# Nanobody variants against an HTH HARE-type domain

The target was an HTH HARE-type domain-containing protein from a Lentisphaerota bacterium.

Target sequence: MRCERPLRNLRTGKEFTSKTFIIPPPPKRSLFEVAVEVLRLAKMPMNTREIIEWAIELKLWQPTGTKTPEQTLYGAIHRENKTKEQPRIVRSDLKGKFIYAGE

Starting nanobody, numbered sequentially along the chain: QVQLQESGGGLVQAGGSLRLSCVASGRNISDDYMVWFRQAPGKERKFVAAILDGETDYAESVKGRFTISRDNAKNTVHLQMNSLKPEDTAVYYCHSEDMYDGDEYWGKGTQVTVSS

Predicted starting complex, target first:
């Protein structure tokens, strides 16, 4: 699945809707679990920045603004590869890019 | 030209401590995935510790004894090694990885020898 364009301001549409409208956040999934879903849907190699951009565009994850989620995800992927015999996200043949390896 | 330069190795008695440093030039490593590896004679290079954005990981064999840290103002990564054992004897390598394009850089290594 390829998003036509992850507009930098797609999530800012909430700024145009003003404010008093409060929606409960979706059920929590870790950034790593979101990345697994993004890579499963995309079926192509992606670096962590690309994964985060897709996650936001697909409304699977929303940034908090307090941290660089790309670094958080990168560390989580490396930790999975060091600790699991069958990691779900692995390095691809393209430098710096990761792929889904589950099933 | 990117260079990683390790220092702080040497000969130490079992139970002692050493502090390794890795100074980078030619690249700002503050956003890199920084790793210490080690290689004993005749063995494969092995993961020791990593740091990214304040989060750390350690090989099981060094947990509680080694601490990785980063001083971004000095473009430097450290490995504090306490309670050293003879099996920690190895050449220790500093490694950096750009998390977006995957470029990797290696230092030349520093020898750590732990005598019993």
């Amino acid at each position: 699945m390829r998003c036509e364009r992850p507009l930098r301001n797609l999530r800012t549409g909430k700024e145009f809707t003003s404010k008093t409208f409060i929606i409960p956040p979706p059920p929590k999934r870790s950034l790593f679990e979101v990345a697994v879903e993004v890579l499963r849907l995309a079926k192509m190699p992606m670096n962590t920045r690309e994964i985060i951009e897709w996650a936001i565009e697909l409304k699977l994850w929303q940034p908090t603004g307090t941290k660089t989620p790309e670094q958080t995800l990168y560390g989580a992927i490396h930790r999975e590869n060091k600790t699991k015999e069958q990691p779900r996200i692995v390095r691809s043949d393209l430098k710096g890019k990761f792929i889904y390896a589950g099933e | 030209q990117v260079q990683l330069q390790e220092s702080g190795g040497g000969l130490v008695q079992a139970g002692g401590s050493l502090r390794l440093s890795c100074v980078a030039s030619g690249r700002n490593i503050s956003d890199d995935y920084m790793v210490w590896f080690r290689q004993a004679p005749g063995k494969e290079r092995k993961f020791v510790a990593a740091i990214l954005d304040g989060e750390t990981d350690y090989a099981e064999s060094v947990k509680g004894r080694f601490t990785i840290s980063r001083d971004n103002a000095k473009n430097t990564v450290h490995l504090q090694m306490n309670s050293l054992k003879p099996e920690d004897t190895a050449v220790y390598y500093c490694h950096s990885e750009d998390m977006y394009d995957g470029d990797e850089y290696w230092g030349k290594g520093t020898q750590v020898t732990v005598s019993s």

All structures and binding outcomes here are computed predictions, with no experimental measurements behind them.

## 1. Leu52Gly/Asp57Asn

The model suggested that Leu52Gly/Asp57Asn severely hindered recognition of the target, so the starting design remained the baseline. In the binder's CDR2, Leu52 had rested against target Gln71 and Tyr74, while Asp57 formed a salt bridge with target Arg79. The variant could not be placed reliably. Lost packing, lost charge or both could have been responsible.

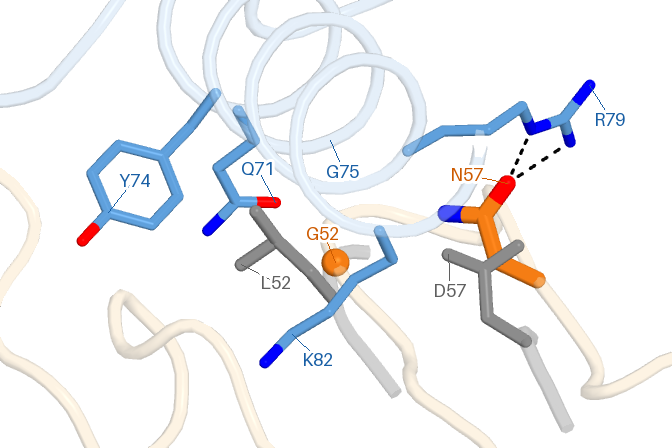
Leu52Gly/Asp57Asn near target Gln71, Tyr74 and Arg79, with old side chains gray, new ones orange and target residues blue. The close-ups each come from a single predicted structure, whose polar contacts are dashed; only those that persist from model to model count as bonds in the text.

## 2. Asp53Gln

With Asp53Gln installed, the nanobody was predicted to be an equivalent binder, and the replacement was not kept. Asp53 in CDR2 had packed against target Gln71. Glutamine preserved that contact and added a hydrogen bond to the same residue, with no evident benefit.

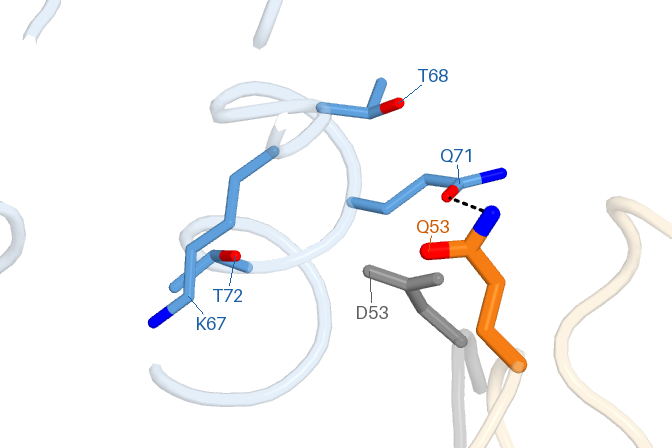
Asp53Gln beside target Lys67, Thr68, Gln71 and Thr72.

## 3. Gly102Ser

With Gly102Ser, computed binding came out far weaker than for the baseline, and glycine stayed. This CDR3 residue had only grazed target Lys95 and Gly96, yet the variant had no dependable binding mode. The contacts did not explain the loss; the loop may need glycine's small size or backbone freedom.

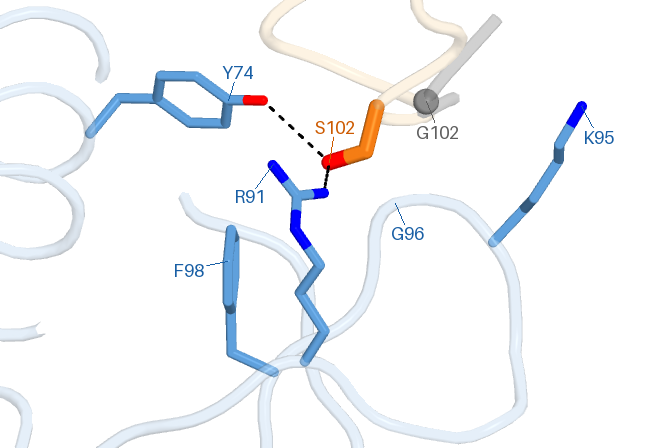
Gly102Ser with target Tyr74, Arg91, Lys95 and Gly96.

## 4. Tyr33Leu

With Tyr33Leu introduced, predicted affinity fell sharply, and the variant was dropped. Tyr33 in CDR1 had lain against target Tyr74 and His78 and hydrogen-bonded to target Lys82, all helical residues. Leucine gave no trustworthy complex, plausibly because it offers neither a flat ring for packing nor a hydroxyl for bonding.

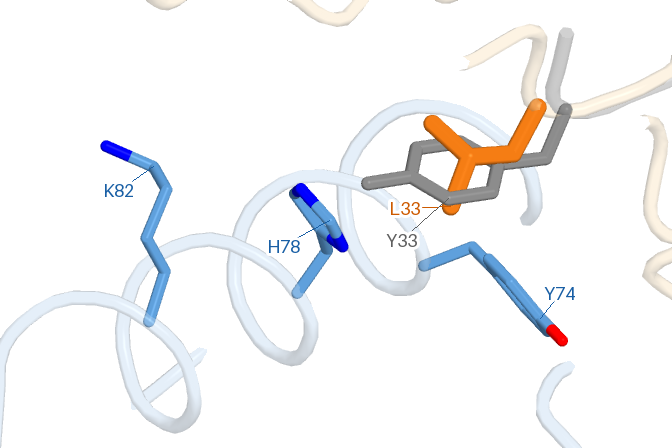
Tyr33Leu beside target Tyr74, His78 and Lys82.

## 5. Asp101Asn/Asp103Ser

For Asp101Asn/Asp103Ser, the binding prediction was essentially unchanged, and the baseline stood. Binder residue 101 skimmed target Lys95 and Gly96 before and after. Ser103 gave up the aspartate's salt bridge to target Lys95, suggesting that this pairing between CDR3 and a target loop contributed little.

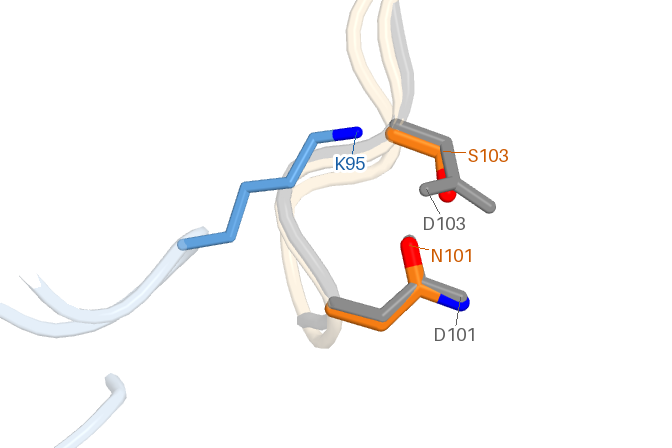
Asp101Asn/Asp103Ser near target Lys95.

## 6. Asp31Asn/Asp57Phe

By the model's reckoning, Asp31Asn/Asp57Phe was a much weaker binder than the baseline, and it was discarded. Binder Asp31 had hydrogen-bonded to target Gln71, and Asp57 had paired with target Arg79. The variant's placement was uncertain. A bulky, uncharged ring opposite the arginine was a plausible cause, though neither replacement was tested alone.

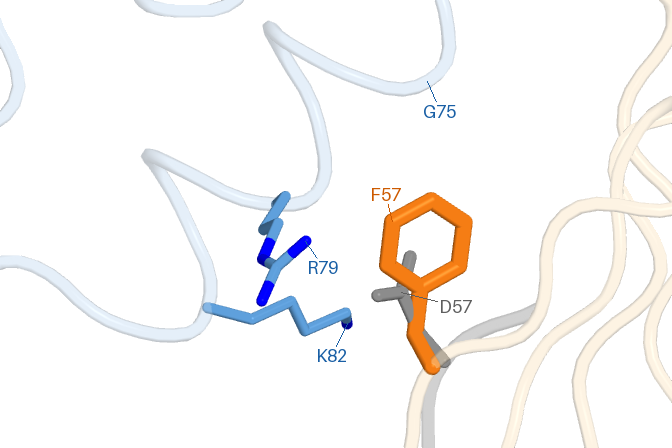
Asp57Phe beside target Gly75, Arg79 and Lys82.

## 7. Met99Lys/Asp101Tyr

Modelling suggested that Met99Lys/Asp101Tyr greatly impaired recognition, so neither replacement was kept. Met99 in CDR3 had nestled against target Glu70, Gln71 and Tyr74, whereas binder Asp101 was peripheral. No reliable complex emerged. Partly burying lysine's charge may have been costly, even with a target glutamate nearby.

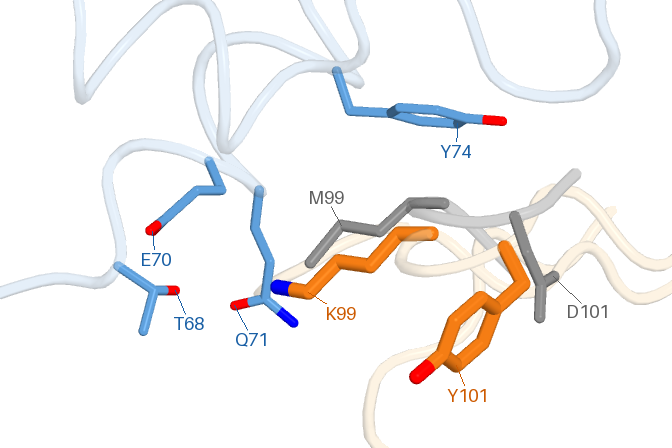
Met99Lys/Asp101Tyr laid onto the baseline's pose, with target Thr68, Glu70, Gln71 and Tyr74.

## 8. Asp98Asn

With Asp98Asn in place, the nanobody was expected to bind about as well as the baseline, which was retained. Both versions of this CDR3 residue made only marginal contact with target Tyr74, so its charge appeared dispensable.

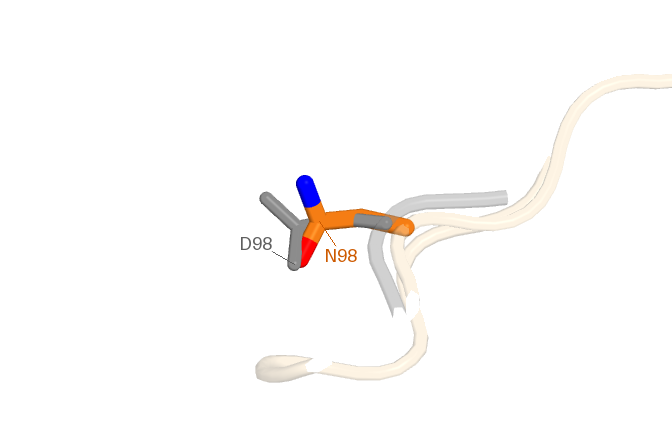
Asp98Asn, with no target residue close enough to be drawn.

## 9. Tyr100Phe/Asp101Tyr

With Tyr100Phe/Asp101Tyr, modelled binding came out about equal to the baseline, and the pair was not adopted. Binder Phe100 kept tyrosine's packing against target Arg49 and Glu70 but lost the backbone hydrogen bond to target Asn47. Tyr101, like the aspartate, hardly reached target Lys95 and Gly96. Its tolerance here pointed to Met99Lys as the likelier problem in variant 7.

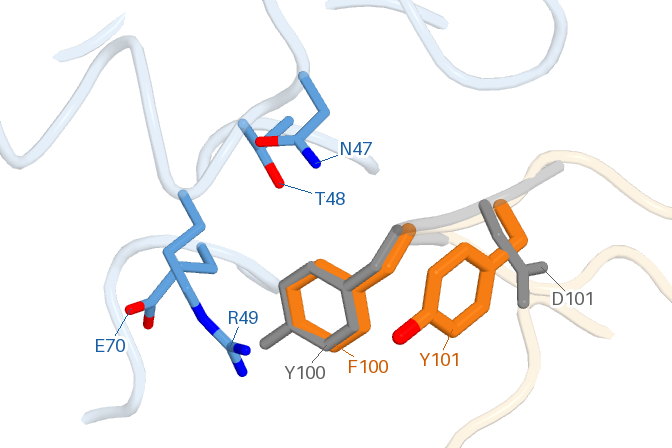
Tyr100Phe/Asp101Tyr near target Asn47, Arg49 and Glu70.

## 10. Tyr33Gln/Met99Thr

Once Tyr33Gln/Met99Thr was introduced, computed affinity dropped steeply, leaving the baseline in place. Both original side chains had packed against target Tyr74, with Tyr33 also reaching target His78 and Lys82. The variant found no convincing orientation. Smaller, polar residues probably covered this aromatic patch poorly, although their separate effects were unresolved.

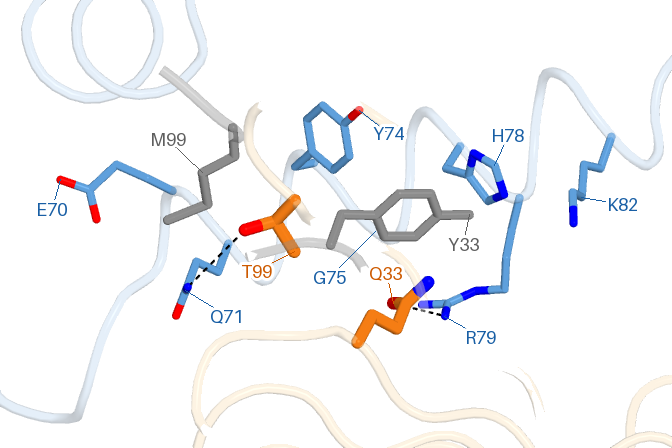
Tyr33Gln/Met99Thr with target Glu70, Gln71, Tyr74, His78 and Lys82.

## 11. Asp53His

The computed verdict on Asp53His was binding on a par with the baseline, so aspartate stayed. Like glutamine earlier, histidine maintained the packing against target Gln71 and added a hydrogen bond to it. Such a bond may merely replace one with water.

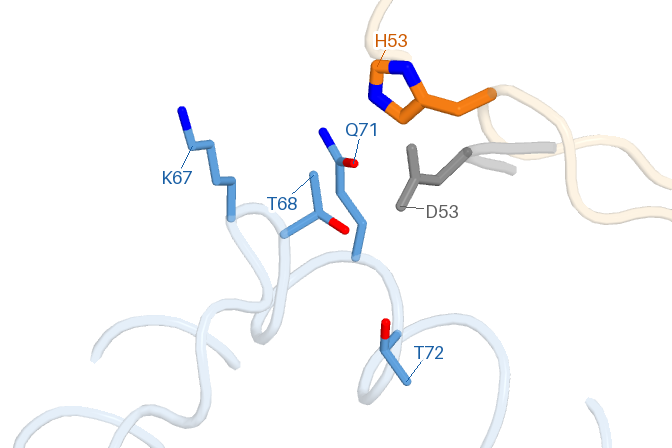
Asp53His beside target Lys67, Thr68, Gln71 and Thr72.

## 12. Met99Ile/Asp101Glu

By the model's estimate, Met99Ile/Asp101Glu was a stronger binder, and it became the baseline. Binder Ile99 held on to target Gln71 and Tyr74 but lost methionine's contact with target Glu70. Glu101 remained at the fringe of target Lys95 and Gly96. No new contact explained the gain. The stiffer, branched isoleucine may have lost less freedom on binding, but the credit belonged to the pair.

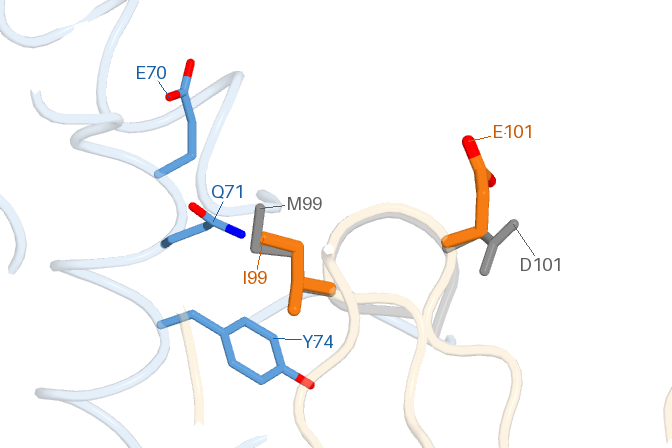
Met99Ile/Asp101Glu with target Glu70, Gln71 and Tyr74.

## 13. Asp57Val/Asp98Leu

The model indicated that Asp57Val/Asp98Leu hindered recognition relative to the new baseline, and it was set aside. Binder Val57 still touched target Arg79 but could not form the salt bridge. Leu98, like Asp98, scarcely met target Tyr74. The lost charge pair was the likelier cause, consistent with both earlier variants lacking Asp57.

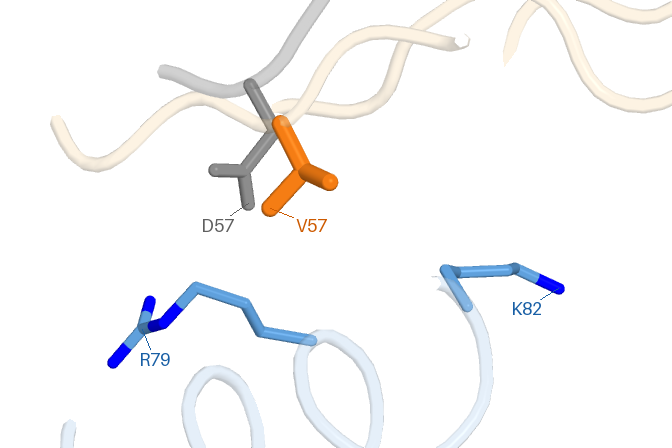
Asp57Val beside target Arg79 and Lys82.

## 14. Asp31Thr/Asp53Gly

With Asp31Thr/Asp53Gly installed, the nanobody was predicted to be a superior binder, and both replacements joined the baseline. Binder Asp31 had made a backbone hydrogen bond to target Gln71, and Asp53 had packed against it; their successors only brushed it. Meanwhile, binder Ile99 gained packing against target Glu70. Removing two carboxylates and some bulk may have let the loops settle better around this acidic residue.

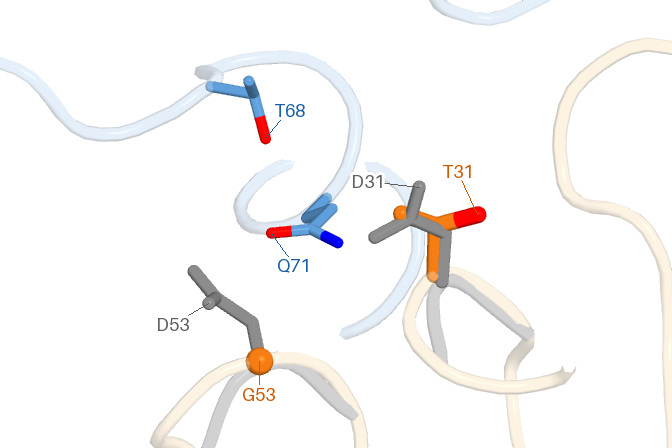
Asp31Thr/Asp53Gly near target Thr68 and Gln71.

## 15. Tyr100Ala

With Tyr100Ala, predicted binding came out level with the baseline, which kept its tyrosine. Alanine preserved the backbone hydrogen bond to target Asn47 but shed the packing against target Arg49 and Glu70. Binder Ile99 also lost its contact with that glutamate. The ring therefore seemed to matter less than its contacts implied.

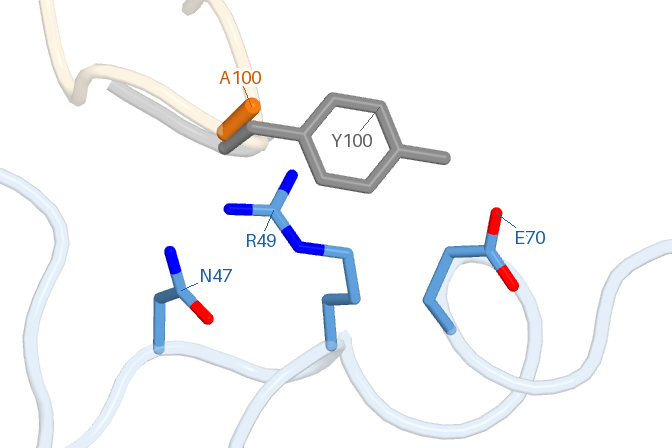
Tyr100Ala beside target Asn47, Arg49 and Glu70.

## 16. Tyr100Thr

With Tyr100Thr introduced, modelled affinity held steady, and the baseline was unchanged. The ring's contacts again disappeared, as did the one between binder Ile99 and target Glu70. The bond to target Asn47 survived, in keeping with a backbone interaction that several side chains can support.

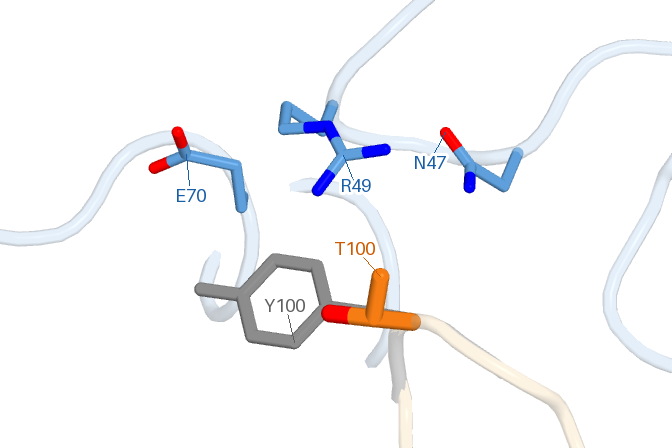
Tyr100Thr beside target Asn47, Arg49 and Glu70.

## 17. Gly53Leu/Tyr100Ser

For Gly53Leu/Tyr100Ser, the prediction was greatly weakened binding, and the pair was rejected. Binder Leu53 pressed against target Thr68 and Gln71, where glycine had made little contact. Ser100 lost both the ring's packing and the backbone bond to target Asn47, and binder Ile99 parted from target Glu70.

Earlier variants at position 100 had kept either the packing or the bond, so losing both may have mattered. Leucine could also have disturbed the fit, although glutamine and histidine had been tolerated at 53 in the starting design.

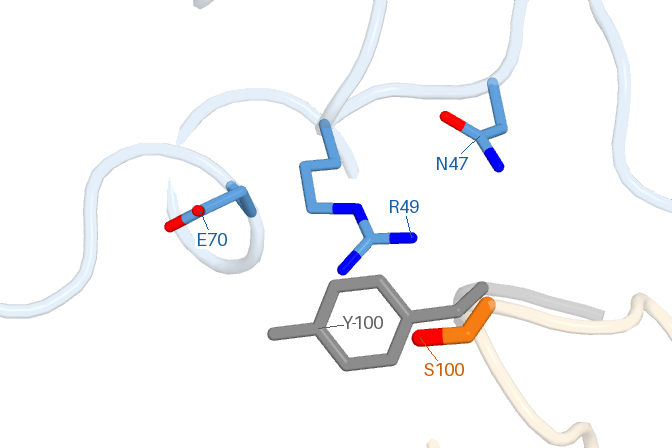
Tyr100Ser beside target Asn47, Arg49 and Glu70.

## 18. Leu52Ile

By the model's reckoning, Leu52Ile was a stronger binder than the baseline, and it was carried forward. Isoleucine lay against target Gln71 and Tyr74, just as leucine had. The gain belonged to this replacement alone, but the unchanged partners did not explain it. Branching nearer the backbone may have suited the helical surface better.

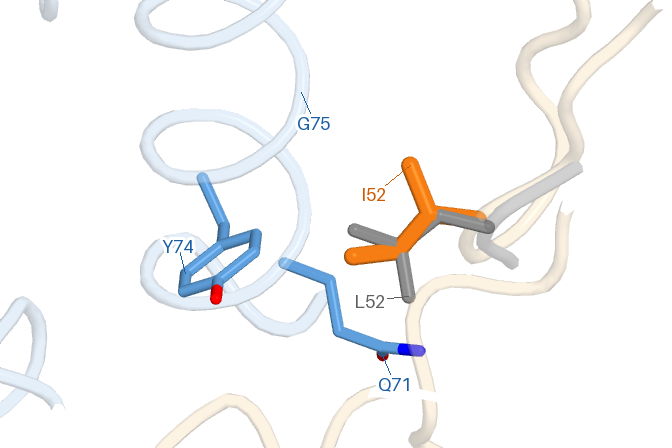
Leu52Ile beside target Gln71, Tyr74 and Gly75.

## The final design and what the target favors

The best design carried Asp31Thr/Leu52Ile/Asp53Gly/Met99Ile/Asp101Glu. It was predicted to bind far better than the start, with a confidently modelled interface.

Final sequence: QVQLQESGGGLVQAGGSLRLSCVASGRNISTDYMVWFRQAPGKERKFVAAIIGGETDYAESVKGRFTISRDNAKNTVHLQMNSLKPEDTAVYYCHSEDIYEGDEYWGKGTQVTVSS

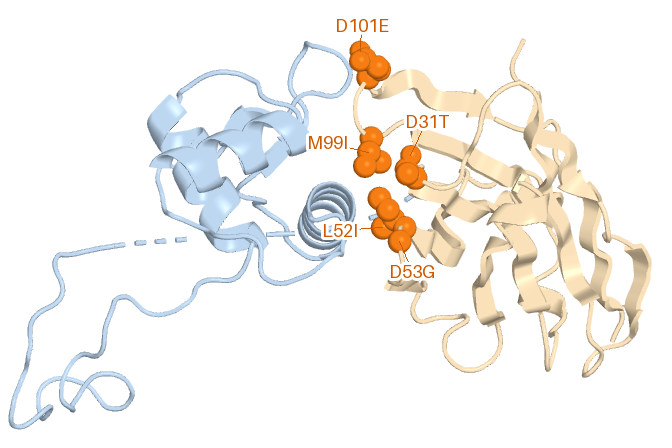
The final complex, with the target pale blue, the binder pale orange and side chains that differ from the start as orange spheres.

The predictions favored close packing around target Gln71, Tyr74 and His78. That meant tyrosine at binder position 33, also hydrogen-bonded to target Lys82, and branched hydrophobic side chains at 52 and 99. Isoleucine did best at both, though its benefit was isolated only at 52.

Acidic binder residues complemented the neighboring basic surface. In the final model, Asp57 formed salt bridges with target Arg79 and Lys82, while Glu97 paired with target Arg91 and hydrogen-bonded to target Tyr74 and His78. Framework Phe47 rested against target Lys82. Neither Glu97 nor Phe47 was varied. Near target Gln71, by contrast, the small, neutral pair Thr31 and Gly53 was preferred to two aspartates.

The predictions tolerated loss of charge at binder positions 98, 101 and 103, and replacements at 100 that kept either the ring's packing or the backbone bond. They argued against replacing Tyr33 or Gly102 and, on the evidence of paired replacements only, against removing the acid at 57, cutting 52 back to glycine, combining Leu53 with Ser100, or putting a polar or charged side chain at 99.